# Editing a nanobody against a putative pre-16S rRNA nuclease

The starting design is a nanobody that lays CDR3 along a strand of its target, a putative pre-16S rRNA nuclease from the Parcubacteria group, and rests CDR2 against a neighbouring helix. All structures and binding effects here are model predictions, and experiments might show something different.

Target sequence: MRYLGIDYGTHRIGIALSDEIGEFAYPYIVLENKGIARATETIANICKKEMVGVVVVGESLDYEGKANLVEKEIKQFAGELGEKTDALIEFENESMTSIEAERTQGKNKMLDSSAAALILKYYLEKQKSKS

Starting nanobody: QVQLVESGGGLVQAGGSLRLACIASGRTSSLRAMAWFRQAPGKEREFVAAILLIVDDTYYGESVKGRFTISRDNAKNTVYLQMNRLKPEDTAVYFCAALDEDYFEASDSRYYNFWGQGTQVTVSS

Predicted complex (target, then binder):
């Protein structure tokens, strides 16, 4: 089963893919975010082409654990994506502090897809520890 | 390591049609997107159309939407721009561009890594 990782941003969306059995995650593409409807359409098309079974969306909360404006947009994005794909939508929020630290060390256009790959990597590592 | 060659430009009367082709050669398997931009004399380069090759999603500039169609022939490593209902303001040098990196922003010419030399399109009134 292939997984897709998402680092959602208001301006850019980082996307990562796993291998066919969900063992490894790697960066795939960064898309300009020109609105949730267009973004979810493109991502649903990727899910169909790559036969993605699970989408893992990075979830960011404020320092007190409460939703912020970006988190509201993330939830709307995830809801619209779920209407356009048969893939299950899962969230990753426990590793976001570590992901943000790694993200700020390198600053180029690949960072968002690398952040998506880290989101997916941490999610997959947790799944392995449950078996 | 990717070369782009445009063809199909020329002189056409207003209301007419042209079909541009861009043939990619070299290490084309890494390409993520291909696009058309145009530049008229004394003007900045303008986005025309793009195709995101991973899913064949297409993008258009507002001035050409509904009149121009971008498509591809994967077997020939070729992207086409069908230009219908041409107007004198479509007169420009048309450039093919390609992206082999992970960041896709359709309308921003700065993110495309490879460029053709351009083909002239002239629309007479």
């Amino acid at each position: 089963m292939r997984y897709l990782g998402i680092d959602y941003g208001t301006h850019r969306i980082g996307i990562a893919l796993s291998d066919e059995i969900g063992e490894f995650a790697y960066p795939y593409i960064v898309l300009e975010n020109k609105g949730i409807a267009r973004a979810t359409e493109t991502i649903a098309n990727i899910c169909k082409k790559e036969m993605v079974g699970v989408v893992v969306v990075g979830e960011s909360l404020d320092y007190e654990g409460k939703a912020n404006l970006v988190e509201k947009e993330i939830k709307q994005f995830a809801g619209e994506l779920g209407e356009k794909t048969d893939a299950l939508i899962e969230f990753e929020n426990e590793s976001m502090t570590s992901i943000e630290a790694e993200r700020t060390q390198g600053k180029n256009k690949m960072l968002d897809s690398s952040a998506a790959a880290l989101i997916l990597k941490y999610y997959l590592e947790k799944q392995k520890s449950k078996s | 390591q990717v070369q782009l060659v445009e063809s199909g430009g020329g002189l056409v009367q207003a209301g007419g049609s042209l079909r541009l082709a861009c043939i990619a050669s070299g290490r084309t398997s890494s390409l993520r997107a291909m696009a058309w931009f145009r530049q008229a004399p004394g003007k900045e380069r303008e986005f025309v159309a793009a195709i995101l090759l991973i899913v064949d999603d297409t993008y258009y500039g507002e001035s050409v939407k509904g009149r121009f169609t971008i498509s591809r022939d994967n077997a020939k490593n070729t992207v086409y721009l069908q230009m219908n209902r041409l107007k004198p303001e479509d007169t420009a040098v048309y450039f093919c561009a390609a992206l082999d990196e992970d960041y896709f922003e359709a309308s921003d010419s700065r993110y495309y890594n490879f460029w053709g030399q351009g083909t002239q399109v002239t629309v007479s009134s």

Numbering is sequential along each chain and follows no antibody scheme. In CDR3, D102 and F104 form main-chain hydrogen bonds with the target strand, Y103 lies across target R12, V30 and K109, and E105 sits close to another acid, target E32. In CDR2, I54 and V55 cover target Y28, I29, N45 and I46, while D57 and Y59 meet the helix. R32 of CDR1 hydrogen-bonds to the backbone of target Y28. Each round edits the parent sequence, meaning the best design so far.

Round 1. With L53->P and F104->W, predicted affinity is sharply down. L53 only grazes target K49, whereas F104 pairs with the backbone of target V30 and E32, and the variant has no reliable placement. Proline may distort CDR2, or the larger indole may crowd the strand.

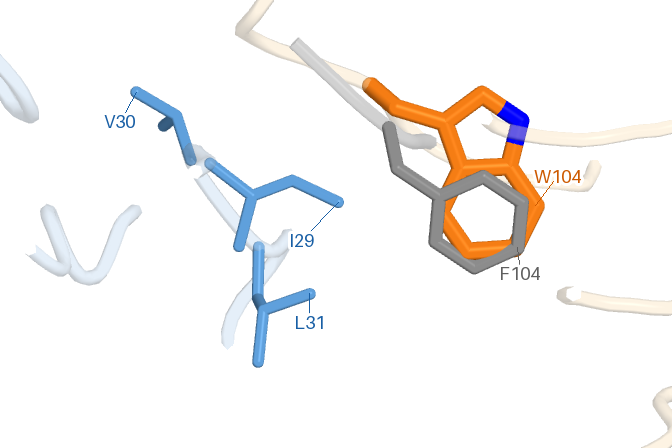
F104->W overlaid on the parent pose, with the old side chain gray, the new one orange, and target I29, V30 and L31 blue. Here and below, any dashes link polar atoms that lie close in one sampled model; a bond that most other predictions lack is treated as absent in the text.

Round 2. In the D57->Q, N113->Q variant, modelled recognition of the target is far poorer than in the parent sequence. D57 hydrogen-bonds to target T42 and N45, while N113 in CDR3 has no lasting contact. No convincing complex emerges, perhaps because the longer glutamine overshoots those helix partners.

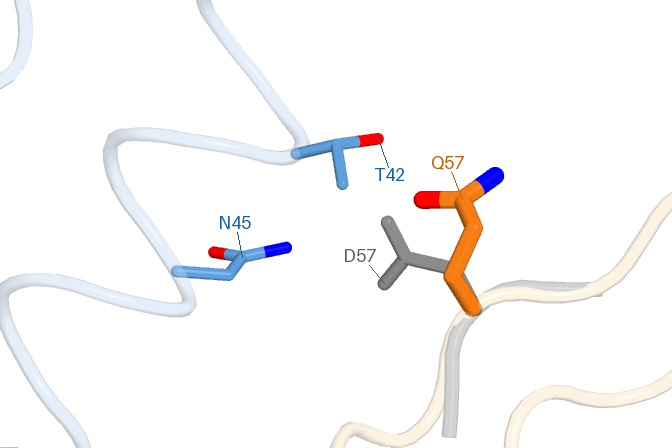
D57->Q overlaid on the parent pose, beside target T42 and N45.

Round 3. The D57->N and Y103->I edits badly hurt predicted binding. Asparagine keeps the shape of D57 but loses its charge and swaps an acceptor for a donor. Isoleucine removes the ring lying against target R12, V30 and K109. Either could explain why the variant cannot be placed with confidence.

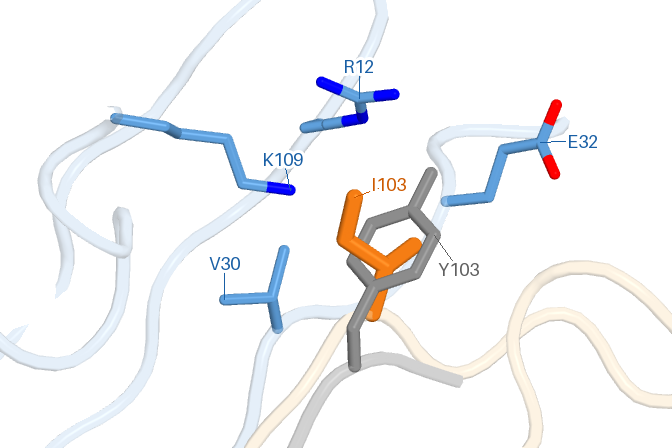
Y103->I with target R12, V30, E32 and K109.

Round 4. For Y59->L with Y111->G, computed affinity falls steeply. Y59 rests against target R38, and Y111 in CDR3 brushes target K109. The new pose is uncertain, but leucine offers the arginine no aromatic face, and glycine may loosen the loop.

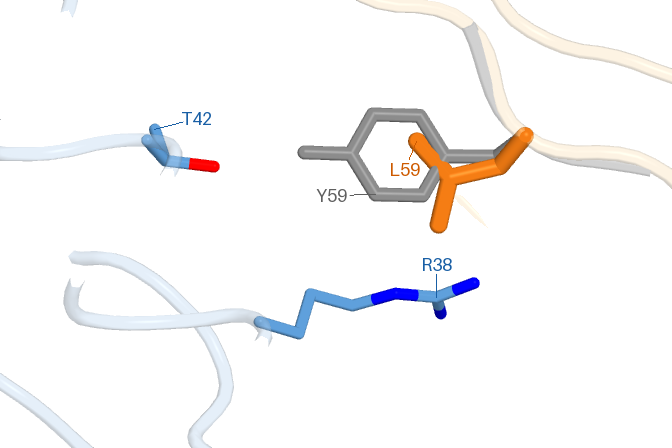
Y59->L superimposed on the parent pose, near target R38 and T42.

Round 5. With R32->F and E105->R, predicted recognition is much poorer, and no dependable pose remains. Reversing the charge beside target E32 looks attractive on paper, but a phenylalanine side chain cannot replace the hydrogen bond from binder R32 to target Y28. That loss may mask a benefit, or arginine may itself fit poorly at 105.

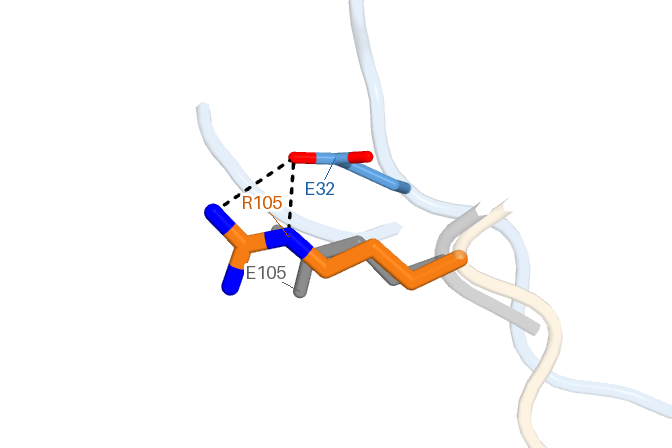
E105->R beside target E32.

Round 6. The D102->P and F104->Y edits hurt modelled binding. Both positions lose their main-chain bonds and the nanobody shifts, leaving P102 skimming target P27, Y28 and I29, and Y104 against I29. Binder D57 trades its bond to target N45 for a salt bridge with R38, and binder I54 leaves target I29 and I46. New packing by binder R32 on target Y28 and binder Y59 on target E32 apparently cannot compensate.

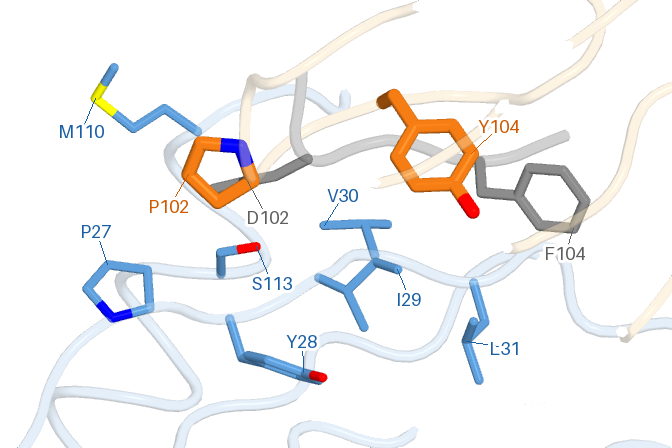
D102->P and F104->Y with target P27 through L31, M110 and S113.

Round 7. With D102->P and E105->T, predicted affinity is down. Here P102 keeps the main-chain bond to target V30, so proline need not break it, but contact with target M110 goes. T105 still touches target E32, now without like-charge repulsion. The lost packing or proline's rigidity may outweigh that relief.

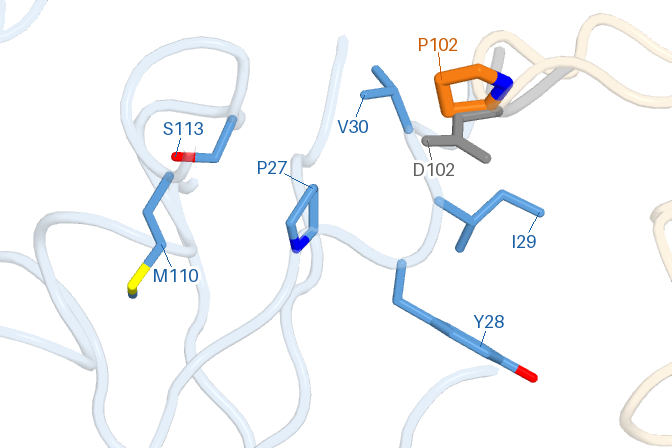
D102->P with target P27 through V30, M110 and S113.

Round 8. In the L52->A, Y111->T variant, computed recognition is far poorer, with no settled pose. L52 in CDR2 only lightly touches target I29, L31 and T42, as Y111 does target K109. Such slight contacts do not explain the drop, though both side chains might support the shape of their loops.

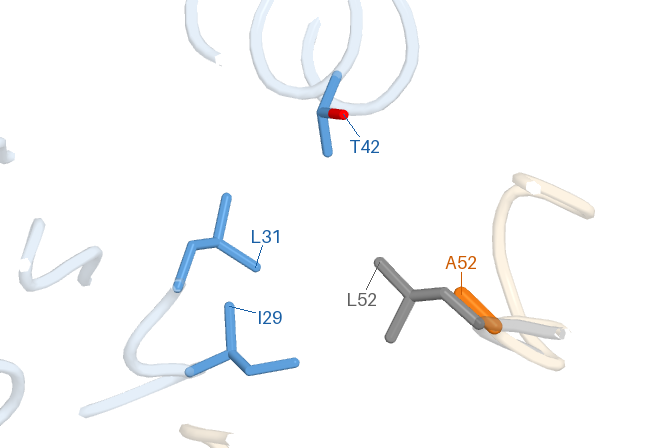
L52->A overlaid on the parent pose, near target I29, L31 and T42.

Round 9. The L99->R and S107->Y edits severely hurt predicted binding. Both lie in CDR3, where L99 has no stable target contact and S107 just reaches target K34. The contacts say little about why the pose becomes unreliable; added charge or bulk may disturb the loop itself.

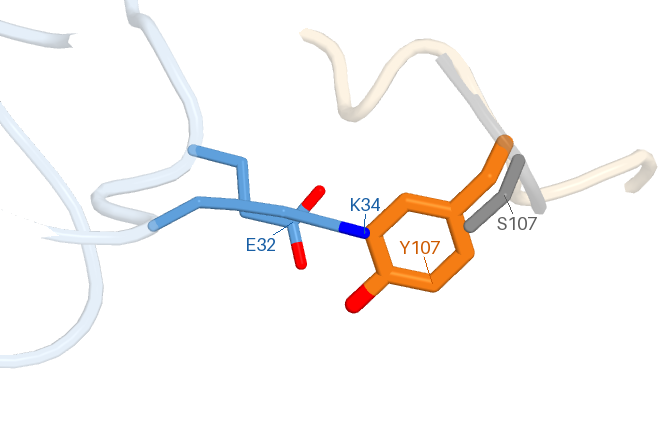
S107->Y superimposed on the parent pose, beside target E32 and K34.

Round 10. For F104->P with Y111->D, expected affinity is far lower, and the complex is poorly defined. Proline has no amide hydrogen, so it probably disrupts the backbone pairing with target V30 and E32. Any attraction between the new aspartate and target K109 is not enough to rescue the pair.

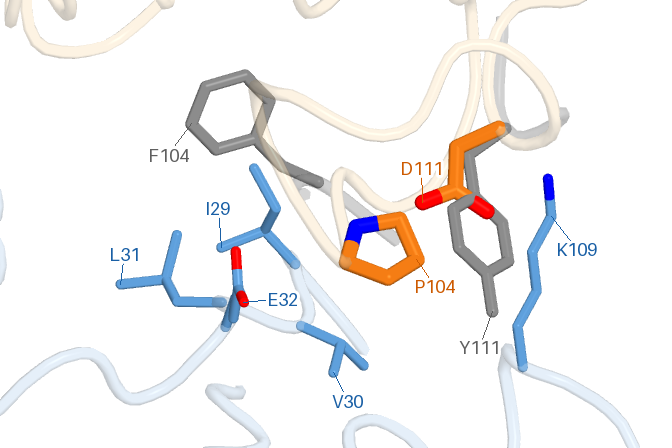
F104->P and Y111->D on the parent pose, with target I29 through E32 and K109.

Round 11. With Y59->W and A106->K, modelled recognition is much weaker than in the parent sequence. Tryptophan could in principle stack on target R38, and lysine could reach target E32, which A106 scarcely meets. Yet no credible pose results, suggesting that at least one site resists the extra bulk.

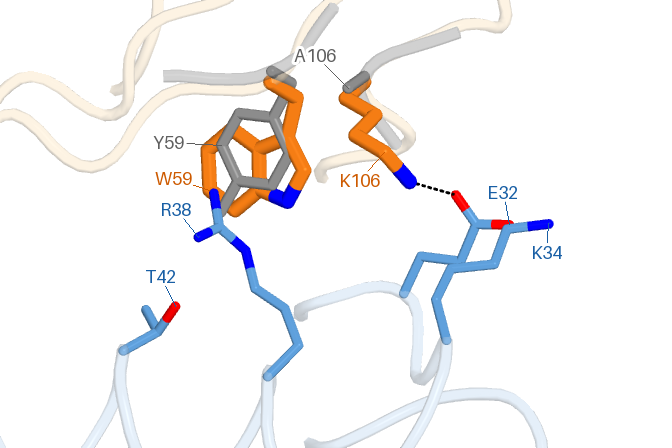
Y59->W and A106->K with target E32, K34, R38 and T42.

Round 12. The Y59->V and S107->D edits hurt predicted binding and leave the placement in doubt. Valine removes the ring beside target R38, while aspartate brings a complementary charge near target K34. Tyrosine seems preferred at 59, although every replacement has come with a second edit.

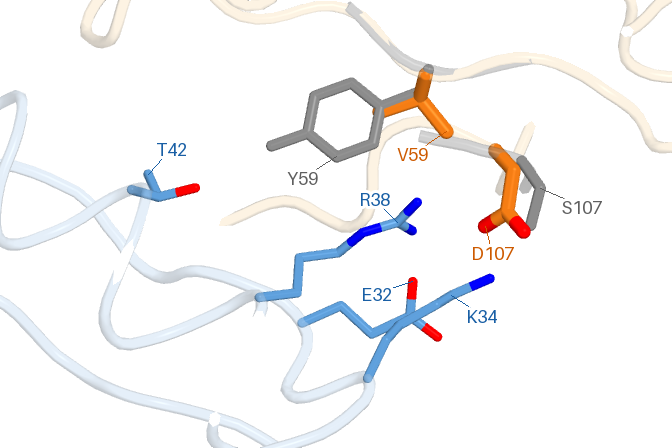
Y59->V and S107->D on the parent pose, with target E32, K34, R38 and T42.

Round 13. With D102->Y and E105->A, predicted affinity is up, and both edits enter the parent sequence. Y102 keeps the main-chain bond to target V30 and now leans on target Y28 in place of M110. A105 still touches target E32 but carries no charge. Aromatic packing and reduced repulsion are both plausible contributors, and this pair cannot separate them.

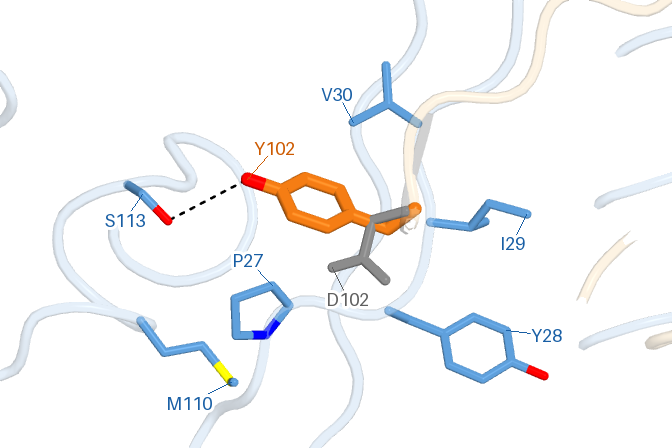
D102->Y with target P27 through V30, M110 and S113.

Round 14. In the D57->F, Y103->H variant, computed recognition is far poorer than in the new parent sequence, with no trustworthy pose. Phenylalanine cannot make the hydrogen bonds that D57 offers target T42 and N45. Histidine, smaller and more polar than tyrosine, probably covers target R12 and V30 less well.

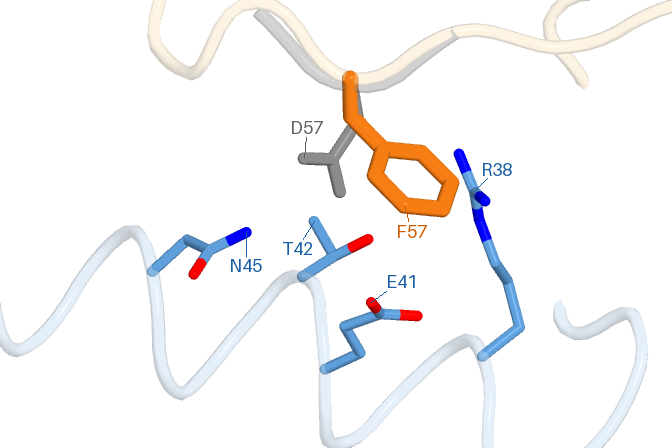
D57->F overlaid on the parent pose, with target R38, E41, T42 and N45.

Round 15. The L53->I and Y102->F edits help predicted binding, and both are carried forward. F102 nestles against target P27 and M110 as well as Y28, and keeps the bond to V30. I53 gives up a faint contact with target K49. Nearby, binder Y103 gains target E32 and binder F104 loses target I29. Dropping the hydroxyl may seat the ring better in this largely nonpolar patch, though I53 could contribute indirectly.

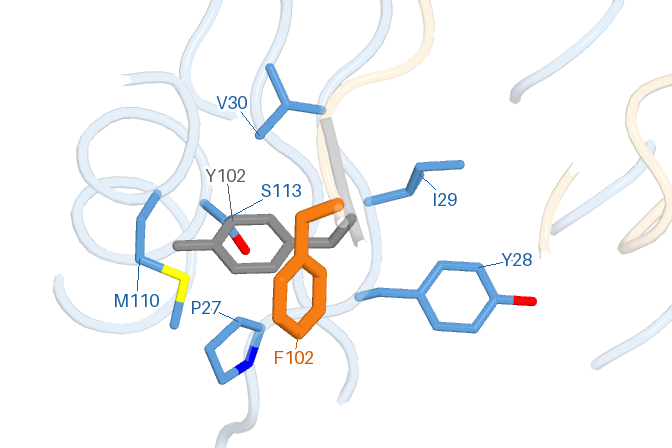
Y102->F with target P27 through V30, M110 and S113.

Round 16. For F102->H with A106->V, modelled affinity drops sharply, and the placement is uncertain. A polar imidazole is probably a poor substitute against target P27, Y28 and M110. The branched valine, at a position that hardly reaches target E32, may also strain CDR3.

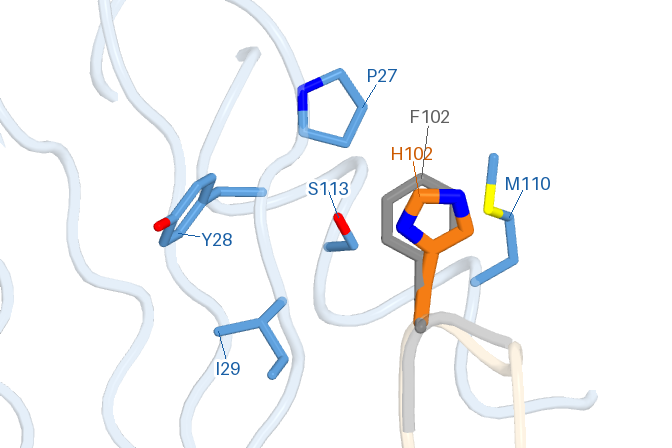
F102->H on the parent pose, with target P27, Y28, I29, M110 and S113.

Round 17. With F102->A and F104->P, predicted recognition is much poorer, and no clear binding mode survives. Alanine removes the ring lying on target P27, Y28 and M110. Proline removes the ring on target L31 along with a backbone donor, so packing and strand pairing probably suffer together.

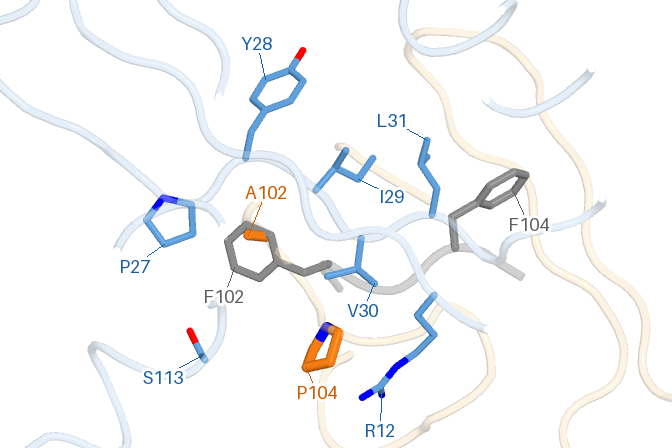
F102->A and F104->P with target R12, P27 through L31 and S113.

Round 18. The R32->L and F104->Q edits greatly hurt computed binding, leaving no reliable pose. Leucine cannot reproduce the arginine's hydrogen bond to target Y28. Glutamine could still pair with the strand through its backbone, but probably suits target L31 less well than a phenyl ring does.

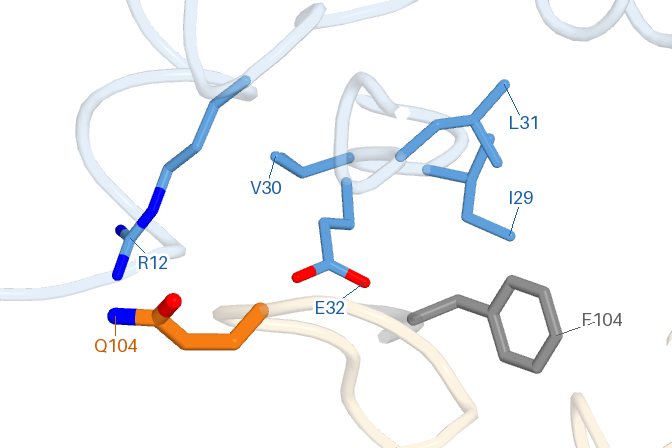
F104->Q on the parent pose, with target R12 and I29 through E32.

The best design overall comes from round 15 and differs from the start by L53->I, D102->F and E105->A. It is predicted to bind far better than the starting nanobody, with moderate confidence in the modelled interface.

Final nanobody: QVQLVESGGGLVQAGGSLRLACIASGRTSSLRAMAWFRQAPGKEREFVAAILIIVDDTYYGESVKGRFTISRDNAKNTVYLQMNRLKPEDTAVYFCAALDEFYFAASDSRYYNFWGQGTQVTVSS

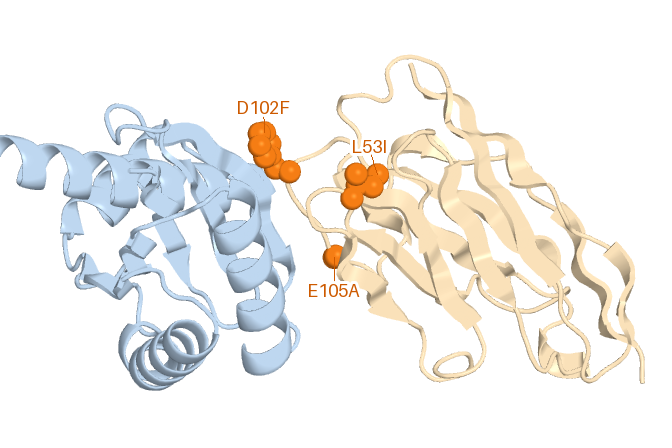
The final complex, with the target pale blue, the binder pale orange, and side chains that differ from the start as orange spheres.

Against this target, the predictions favor a CDR3 whose backbone at 102 and 104 pairs with target V30 and E32, supported by aromatic side chains. They prefer phenylalanine at 102 for target P27, Y28 and M110, tyrosine at 103 for target R12 and V30, and phenylalanine at 104 for target L31, with a small neutral residue at 105 beside target E32.

On the helix side, they favor keeping aspartate at 57 for target T42 and N45, and tyrosine at 59 for target R38 and T42. Binder I54 and V55 supply nonpolar packing, though neither is varied, while binder R32 holds the backbone of target Y28 and binder Y111 rests on target K109.

They disfavor proline at 102 or 104, loss of the aromatic rings, and nonpolar replacements for binder R32 or D57, and none of the variants adding a complementary charge improves predicted binding. Because every edit comes paired with another, these single-position preferences remain inferences.